User: The target is the transcriptional activator HlyU from Polymorphum gilvum.

Target sequence: MGKIFGSLFKGDTKGDREPETVEVEYNGYRIVAAPRQANGQWQVAGRIVLETEGTLRQHEFVRADHLSSREDAADFTVRKAKLMIDQQGERIFG

Starting minibinder: GRVYMYFELRFLGENLALIYVDIYDPERGRVIRYRQRVRAPREEIERRFERTIRRAIRLYRELYQ

A model of the two together, with the target as the first chain:
Amino acid sequence: MGKIFGSLFKGDTKGDREPETVEVEYNGYRIVAAPRQANGQWQVAGRIVLETEGTLRQHEFVRADHLSSREDAADFTVRKAKLMIDQQGERIFG
Amino acid sequence: GRVYMYFELRFLGENLALIYVDIYDPERGRVIRYRQRVRAPREEIERRFERTIRRAIRLYRELYQ
């Protein structure tokens, strides 16, 4: 049944290989780690989300840091997002 | 204060599982949420589950001392 598997794999290929999701709440902000695969490594990347009184603000960031493990890159992303929040607060959103 | 951890390994088949690891801080709510769907041999799934628990604890400590 290759056609059925082909259709499921087209729609579900990312689902079957679904990467870990890492979400953290920090000081009212939501941090979502989304490392990017590049050249056999994982680039630090994610987004910082703040919802205030029905308004959603979101900042995506990508760093030059690369790590060999997706798990390590995800956890590193959270740590960098924490630093950004500590240093800039809502100025993250411009 | 007290911090609570929820962790669950749910097998969907012989070599497929869901991993849930959360840390809940009563003052802040659910502060860490790891979710993963893993296709691997059972022993590898179990090792990843244990590693994920340790990662969540370490990350919590780094964020909140």

All structures and effects on binding discussed here are computed, not measured.

The first trial changes the binder's L to V at position 16 and L to E at position 18. Neither leucine has a steady target contact. What happens?

Reply: The predicted effect is positive, so this becomes the incumbent, the design that further mutations build on. Neither new residue steadily touches the target, leaving the gain unexplained by contacts.

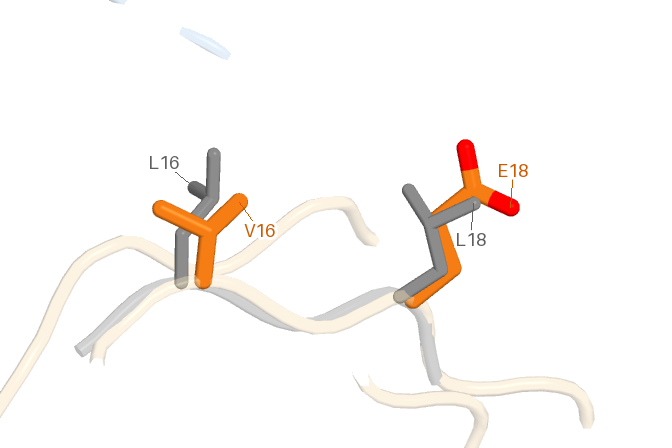
L to V at position 16 and L to E at position 18, with old side chains gray and new ones orange; target residues, otherwise blue, are too distant to appear. Dashes in these pictures mark polar contacts in a single prediction; the text follows the consensus of the predictions, so the two can differ.

User: What about R to N at position 39 with R to E at position 48? These arginines graze target D16 and E71, respectively.

Reply: The pair has a strongly negative predicted effect. Binder N39 has no steady contact, and E48 sits near target E71. The binder shifts, losing salt bridges from its R51 and R55 to target E71, and from R55 to target E20. Charge repulsion may contribute, though neither mutation is isolated.

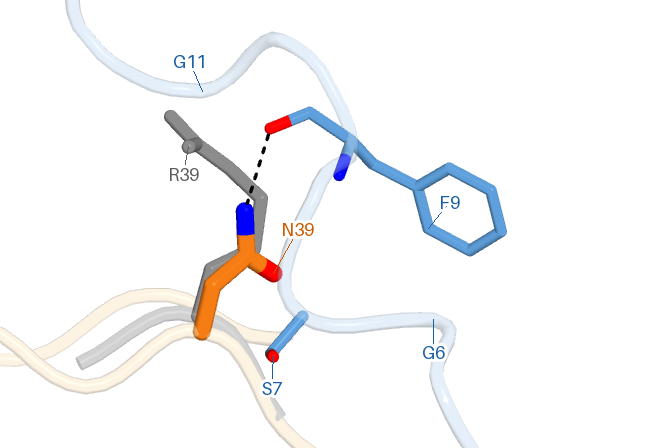
R to N at position 39, with the old binder overlaid on the new pose near target G6, S7, F9 and G11.

User: Next come Y to K at position 34, R to K at positions 37 and 51, and T to Y at position 52. On the target, Y34 touches E20, V22 and D75, R37 meets E18, R51 pairs with E71, and T52 brushes E20.

Reply: The prediction is sharply negative, with no reliable placement of the binder. Losing the ring at position 34 and its hydrogen bond to target D75 is one possible cause.

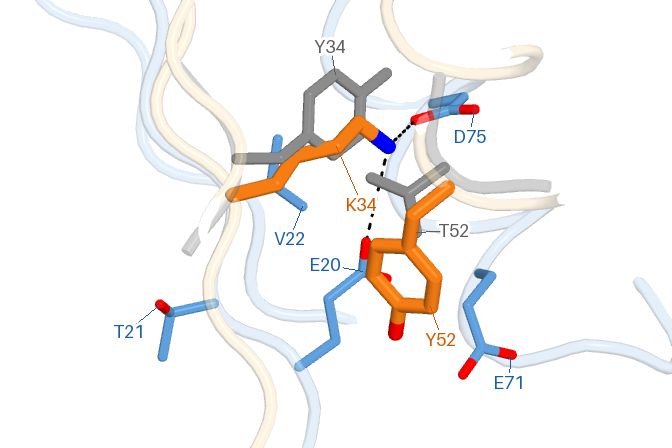
Y to K at position 34 and T to Y at position 52, beside target E20, T21, V22, E71 and D75.

User: And R to T at position 37 alone, replacing the arginine against target E18?

Reply: A large negative effect is predicted. T37 makes no steady contact, and the binder moves. Its R51 loses target E71, while its R55 trades target E20 and E71 for D72. A short, branched side chain may support this end of the binder's third strand poorly.

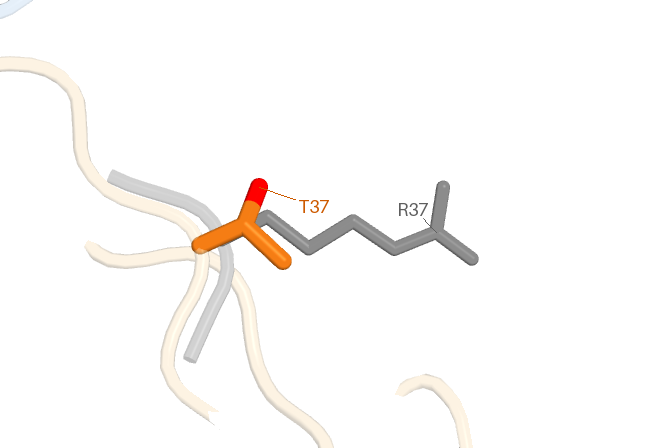
R to T at position 37, with the old binder overlaid on the new pose and no target residue near enough to draw.

User: Consider G to D at position 29, I to K at position 32, R to I at position 37 and Y to F at position 64. G29 skims target E25 and Y26, I32 rests on target V24, and R37 on target E18. Y64 touches target Y26 and hydrogen-bonds to the target's E25 backbone.

Reply: Together their predicted effect is strongly negative, and no dependable complex emerges. Lysine may suit the hydrophobic target V24 poorly, but the other mutations could matter too.

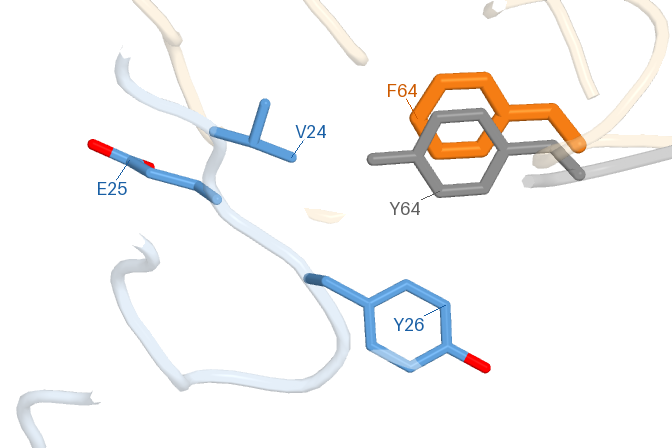
Y to F at position 64, superimposed on the earlier pose beside target V24, E25 and Y26.

User: What of R to V at positions 33 and 37, R to L at position 35 and Y to Q at position 64? R33 and R35 pair backbones with target E23 and T21. R37 meets target E18, and Y64 target E25 and Y26.

Reply: The predicted effect is heavily negative, and the binder's position is uncertain. Removing three arginines plausibly reduces attraction to this acidic stretch of the target.

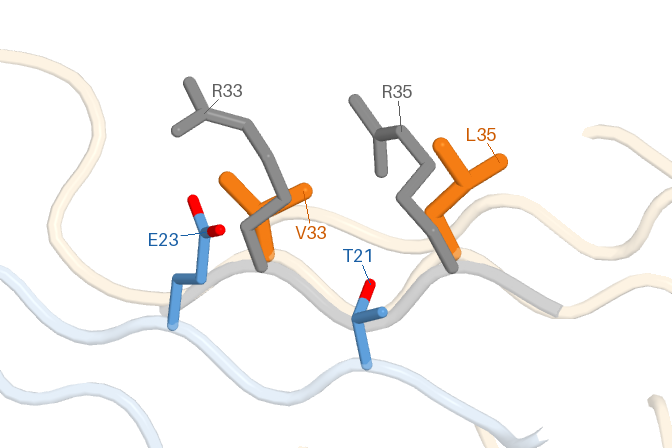
R to V at position 33 and R to L at position 35, superimposed on the earlier pose beside target T21 and E23.

User: How about Y to L at position 34 with R to Y at position 55? Y34 contacts target E20, V22 and D75, while R55 forms salt bridges with target E20, E71 and D75.

Reply: This is strongly negative in the predictions. In a shifted pose, L34 keeps only target V22, and Y55 lies against target D75. Leucine lacks the hydroxyl and tyrosine the positive charge, so both probably suit the acidic patch less well.

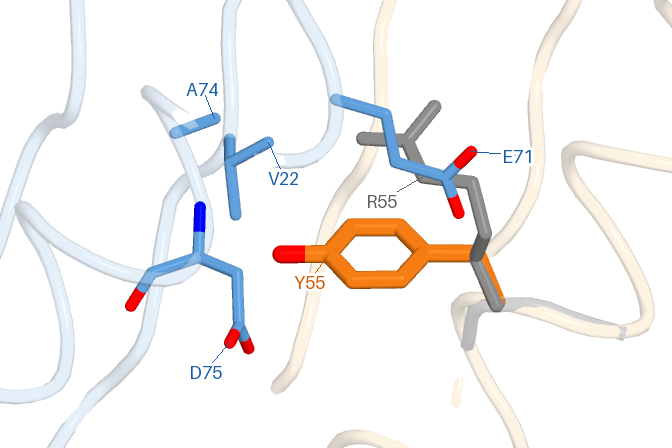
R to Y at position 55, with the old binder overlaid on the new pose near target V22, E71, A74 and D75.

User: Another trial combines V to I at position 31, I to N at position 32, T to S at position 52 and R to Q at position 55. V31 pairs with target E25, I32 covers target V24, T52 grazes target E20, and R55 bridges the same three acids.

Reply: The computed effect is very negative, with no trustworthy pose. Losing R55's charge or I32's hydrophobic contact could each be responsible.

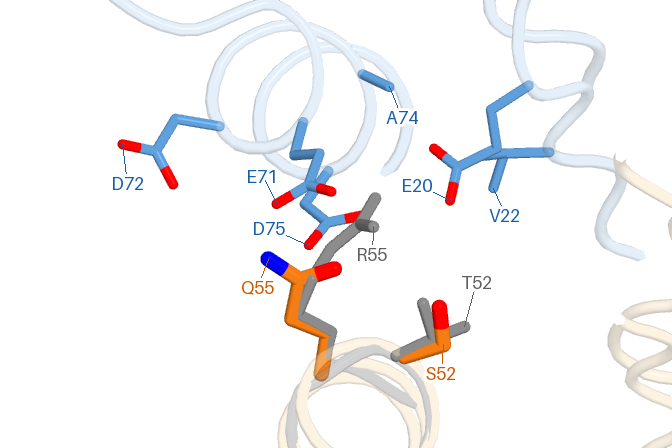
R to Q at position 55 and T to S at position 52, superimposed on the earlier pose near target E20, V22, E71, D72, A74 and D75.

User: What follows from V to E at positions 16 and 31, Q to K at position 36 and L to F at position 63? V16 has no steady contact, V31 meets target E25, Q36 target E20, and L63 target V78 and K82.

Reply: A strongly negative effect is predicted, and the binder cannot be placed reliably. Its E31 might repel target E25, or the larger F63 might crowd the target helix.

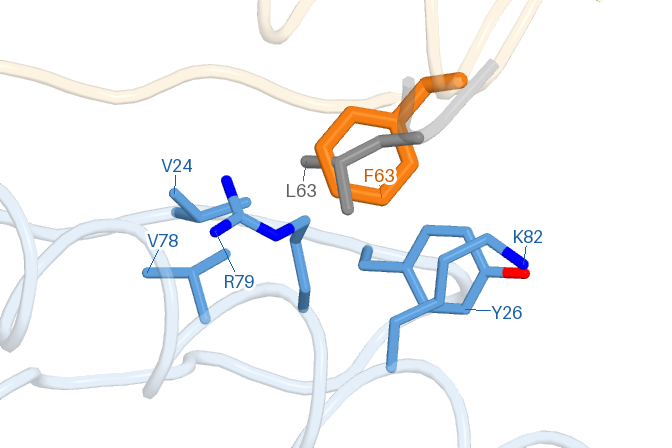
L to F at position 63, superimposed on the earlier pose near target V24, Y26, V78, R79 and K82.

User: And Q to E at position 36, where glutamine leans on target E20?

Reply: The predicted effect is about neutral, so the incumbent stays. E36 still touches target E20 despite their like charges. Binder R55 loses its bridge to target E71, but R51 gains one to target D72 and R37 reaches target D16 and R17, perhaps compensating.

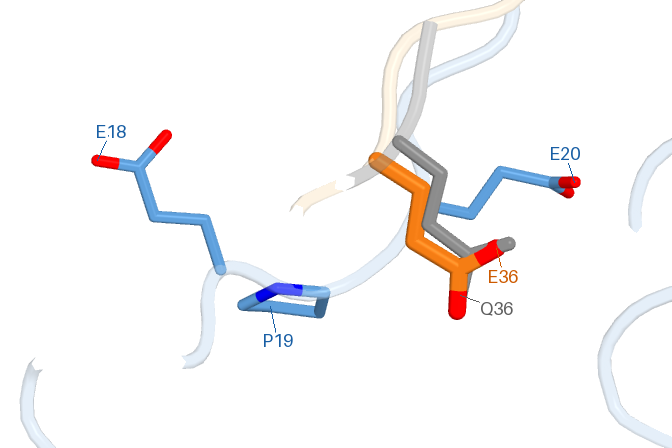
Q to E at position 36, beside target E18, P19 and E20.

User: What does Y to Q at position 34 do alone? The tyrosine lies against target E20, V22 and D75, hydrogen-bonding to D75.

Reply: Its predicted effect is severely negative, leaving no credible pose. Glutamine can also form hydrogen bonds, so the ring's reach and packing probably matter.

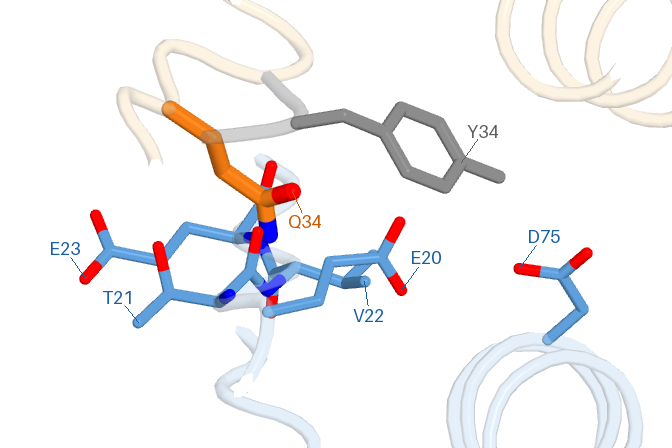
Y to Q at position 34, superimposed on the earlier pose near target E20, T21, V22, E23 and D75.

User: Take I to R at position 32, V to Y at position 38, L to I at position 63 and Y to Q at position 64. V38 has no steady contact. I32 touches target V24, L63 target V78 and K82, and Y64 target E25 and Y26.

Reply: The prediction comes out strongly negative, with the placement unresolved. Disturbed hydrophobic packing is a plausible reason, though no single mutation can be blamed.

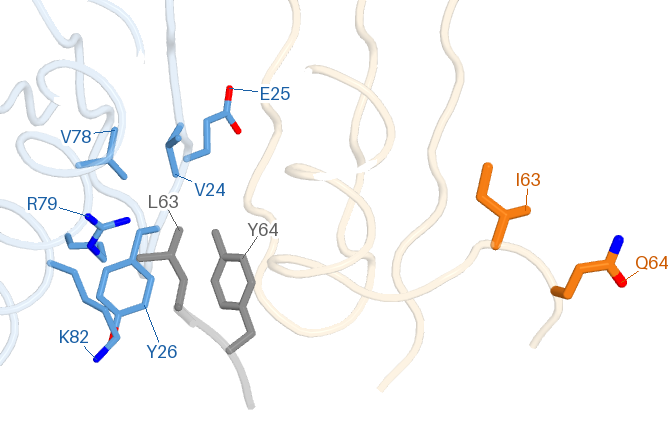
L to I at position 63 and Y to Q at position 64, superimposed on the earlier pose near target V24, E25, Y26, V78, R79 and K82.

User: How does R to I at position 30 fare? The arginine only brushes target E25.

Reply: It has a positive predicted effect and joins the incumbent. I30 lightly touches target E25 and Y26. Binder G29 gains a backbone hydrogen bond with target N27, and R33 a salt bridge with target E25, while Y64 loses its contacts. Isoleucine favors strands, which may help extend the pairing.

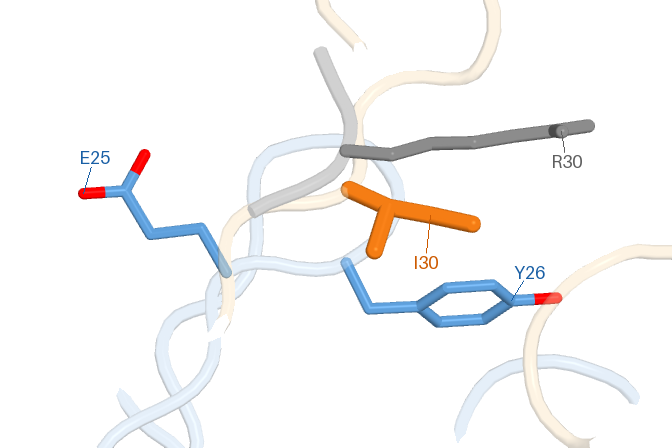
R to I at position 30, beside target E25 and Y26.

User: What about Y to P at position 34 with E to W at position 62? Y34 contacts target E20, V22 and D75, and E62 forms a salt bridge with target R79.

Reply: The predicted effect is deeply negative, without a reliable complex. Proline may distort the pairing strand, and tryptophan cannot keep the salt bridge.

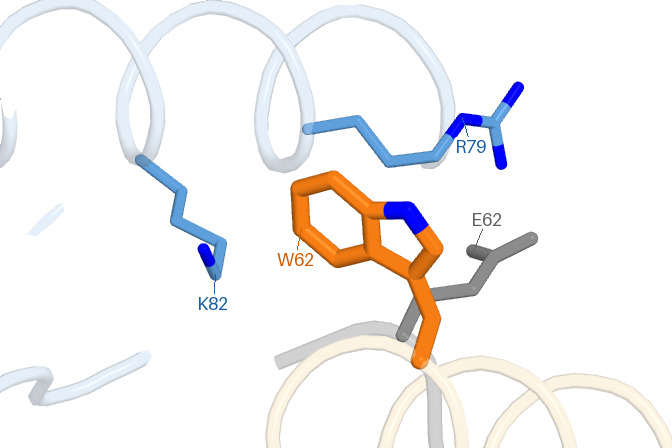
E to W at position 62, superimposed on the earlier pose beside target R79 and K82.

User: And Y to W at position 34, starting from those same tyrosine contacts?

Reply: This also has a large negative predicted effect. W34 rests against target V22 and E71, without the hydrogen bond to target D75. The binder shifts and gains some contacts, but its G29 loses target N27 and its R55 loses bridges to target E20 and D75. An aromatic ring alone seems insufficient.

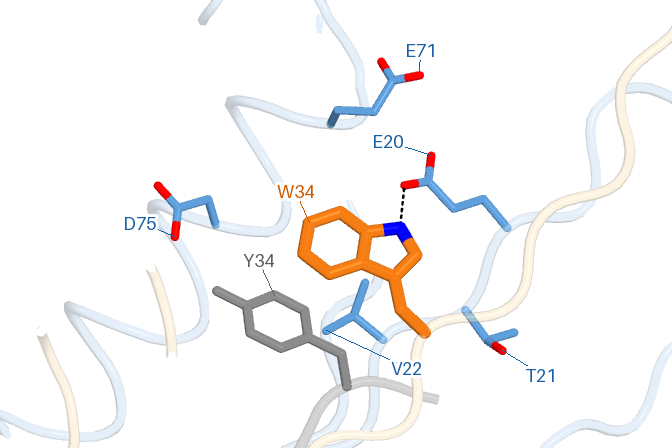
Y to W at position 34, beside target E20, T21, V22, E71 and D75.

User: Next is I to R at position 30 with E to L at position 50. I30 skims target E25 and Y26, and E50 has no steady contact.

Reply: The effect is predicted to be negative. R30 grazes target E25, and L50 has no steady partner. The pose shifts, restoring binder Y64's contacts but breaking G29's bond to target N27. This mirrors the earlier gain at position 30, though L50 may contribute.

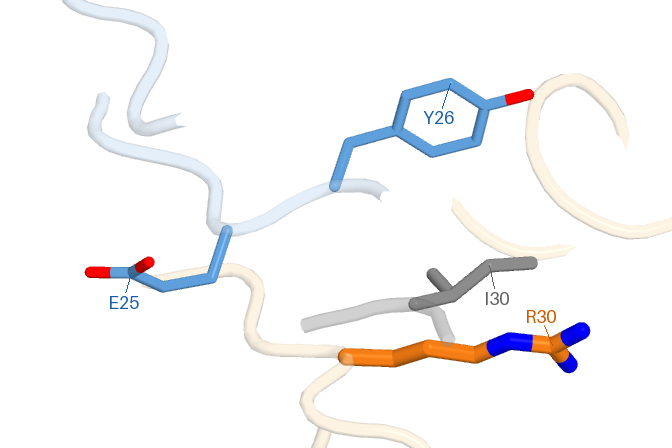
I to R at position 30, beside target E25 and Y26.

User: Consider D to S at position 22, V to S at position 31, Q to V at position 36 and R to Q at position 37. D22 has no steady contact, V31 pairs with target E25, Q36 touches target E20, and R37 now grazes target R17 and E18.

Reply: The predicted effect is positive, and all four enter the incumbent. S22 has no steady contact, S31 keeps target E25, V36 touches target D16 and E20, and Q37 pairs backbones with target R17. Binder V16 also reaches target R17, R33 bridges to target E23, and Y34 settles against target D75. Longer strand pairing may explain the gain, but no mutation earns separate credit.

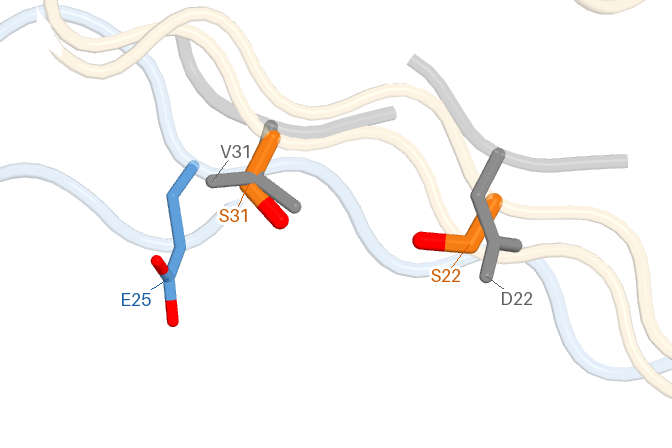
V to S at position 31 and D to S at position 22, with target E25.

User: Which design is best overall?

Reply: This incumbent, whose predicted binding is far better than the starting design's. It carries V16, E18, S22, I30, S31, V36 and Q37.

Final sequence: GRVYMYFELRFLGENVAEIYVSIYDPERGISIRYRVQVRAPREEIERRFERTIRRAIRLYRELYQ

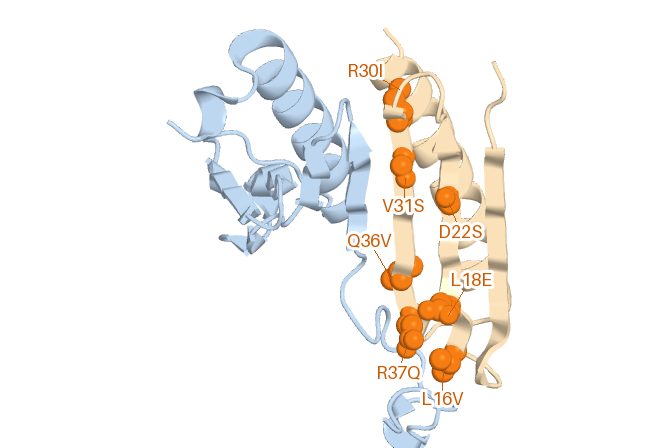
The final complex, with the target pale blue, the binder pale orange and side chains that differ from the start as orange spheres.

User: What does this target want from a binder?

Reply: The predictions favor a long paired strand, with binder positions 29, 31, 33, 35, 37 and 39 bonding to the backbones of target N27, E25, E23, T21, R17 and G15. Along it, they prefer isoleucine over arginine at position 30, and tyrosine at position 34 to cover target V22 and hydrogen-bond to target D75.

The favored design also sets its R48, R51 and R55 against the acids around target E71, and its E62 against target R79. Its hydrophobic I32, L59 and L63 meet target V24, V78 and K82, though none of these helix or packing residues is tested alone.

The predictions argue against replacing binder Y34 or putting threonine at position 37, where glutamine is accepted in combination. More tentatively, they disfavor polar residues at position 32, losing the charge at position 55, and an acid at position 48.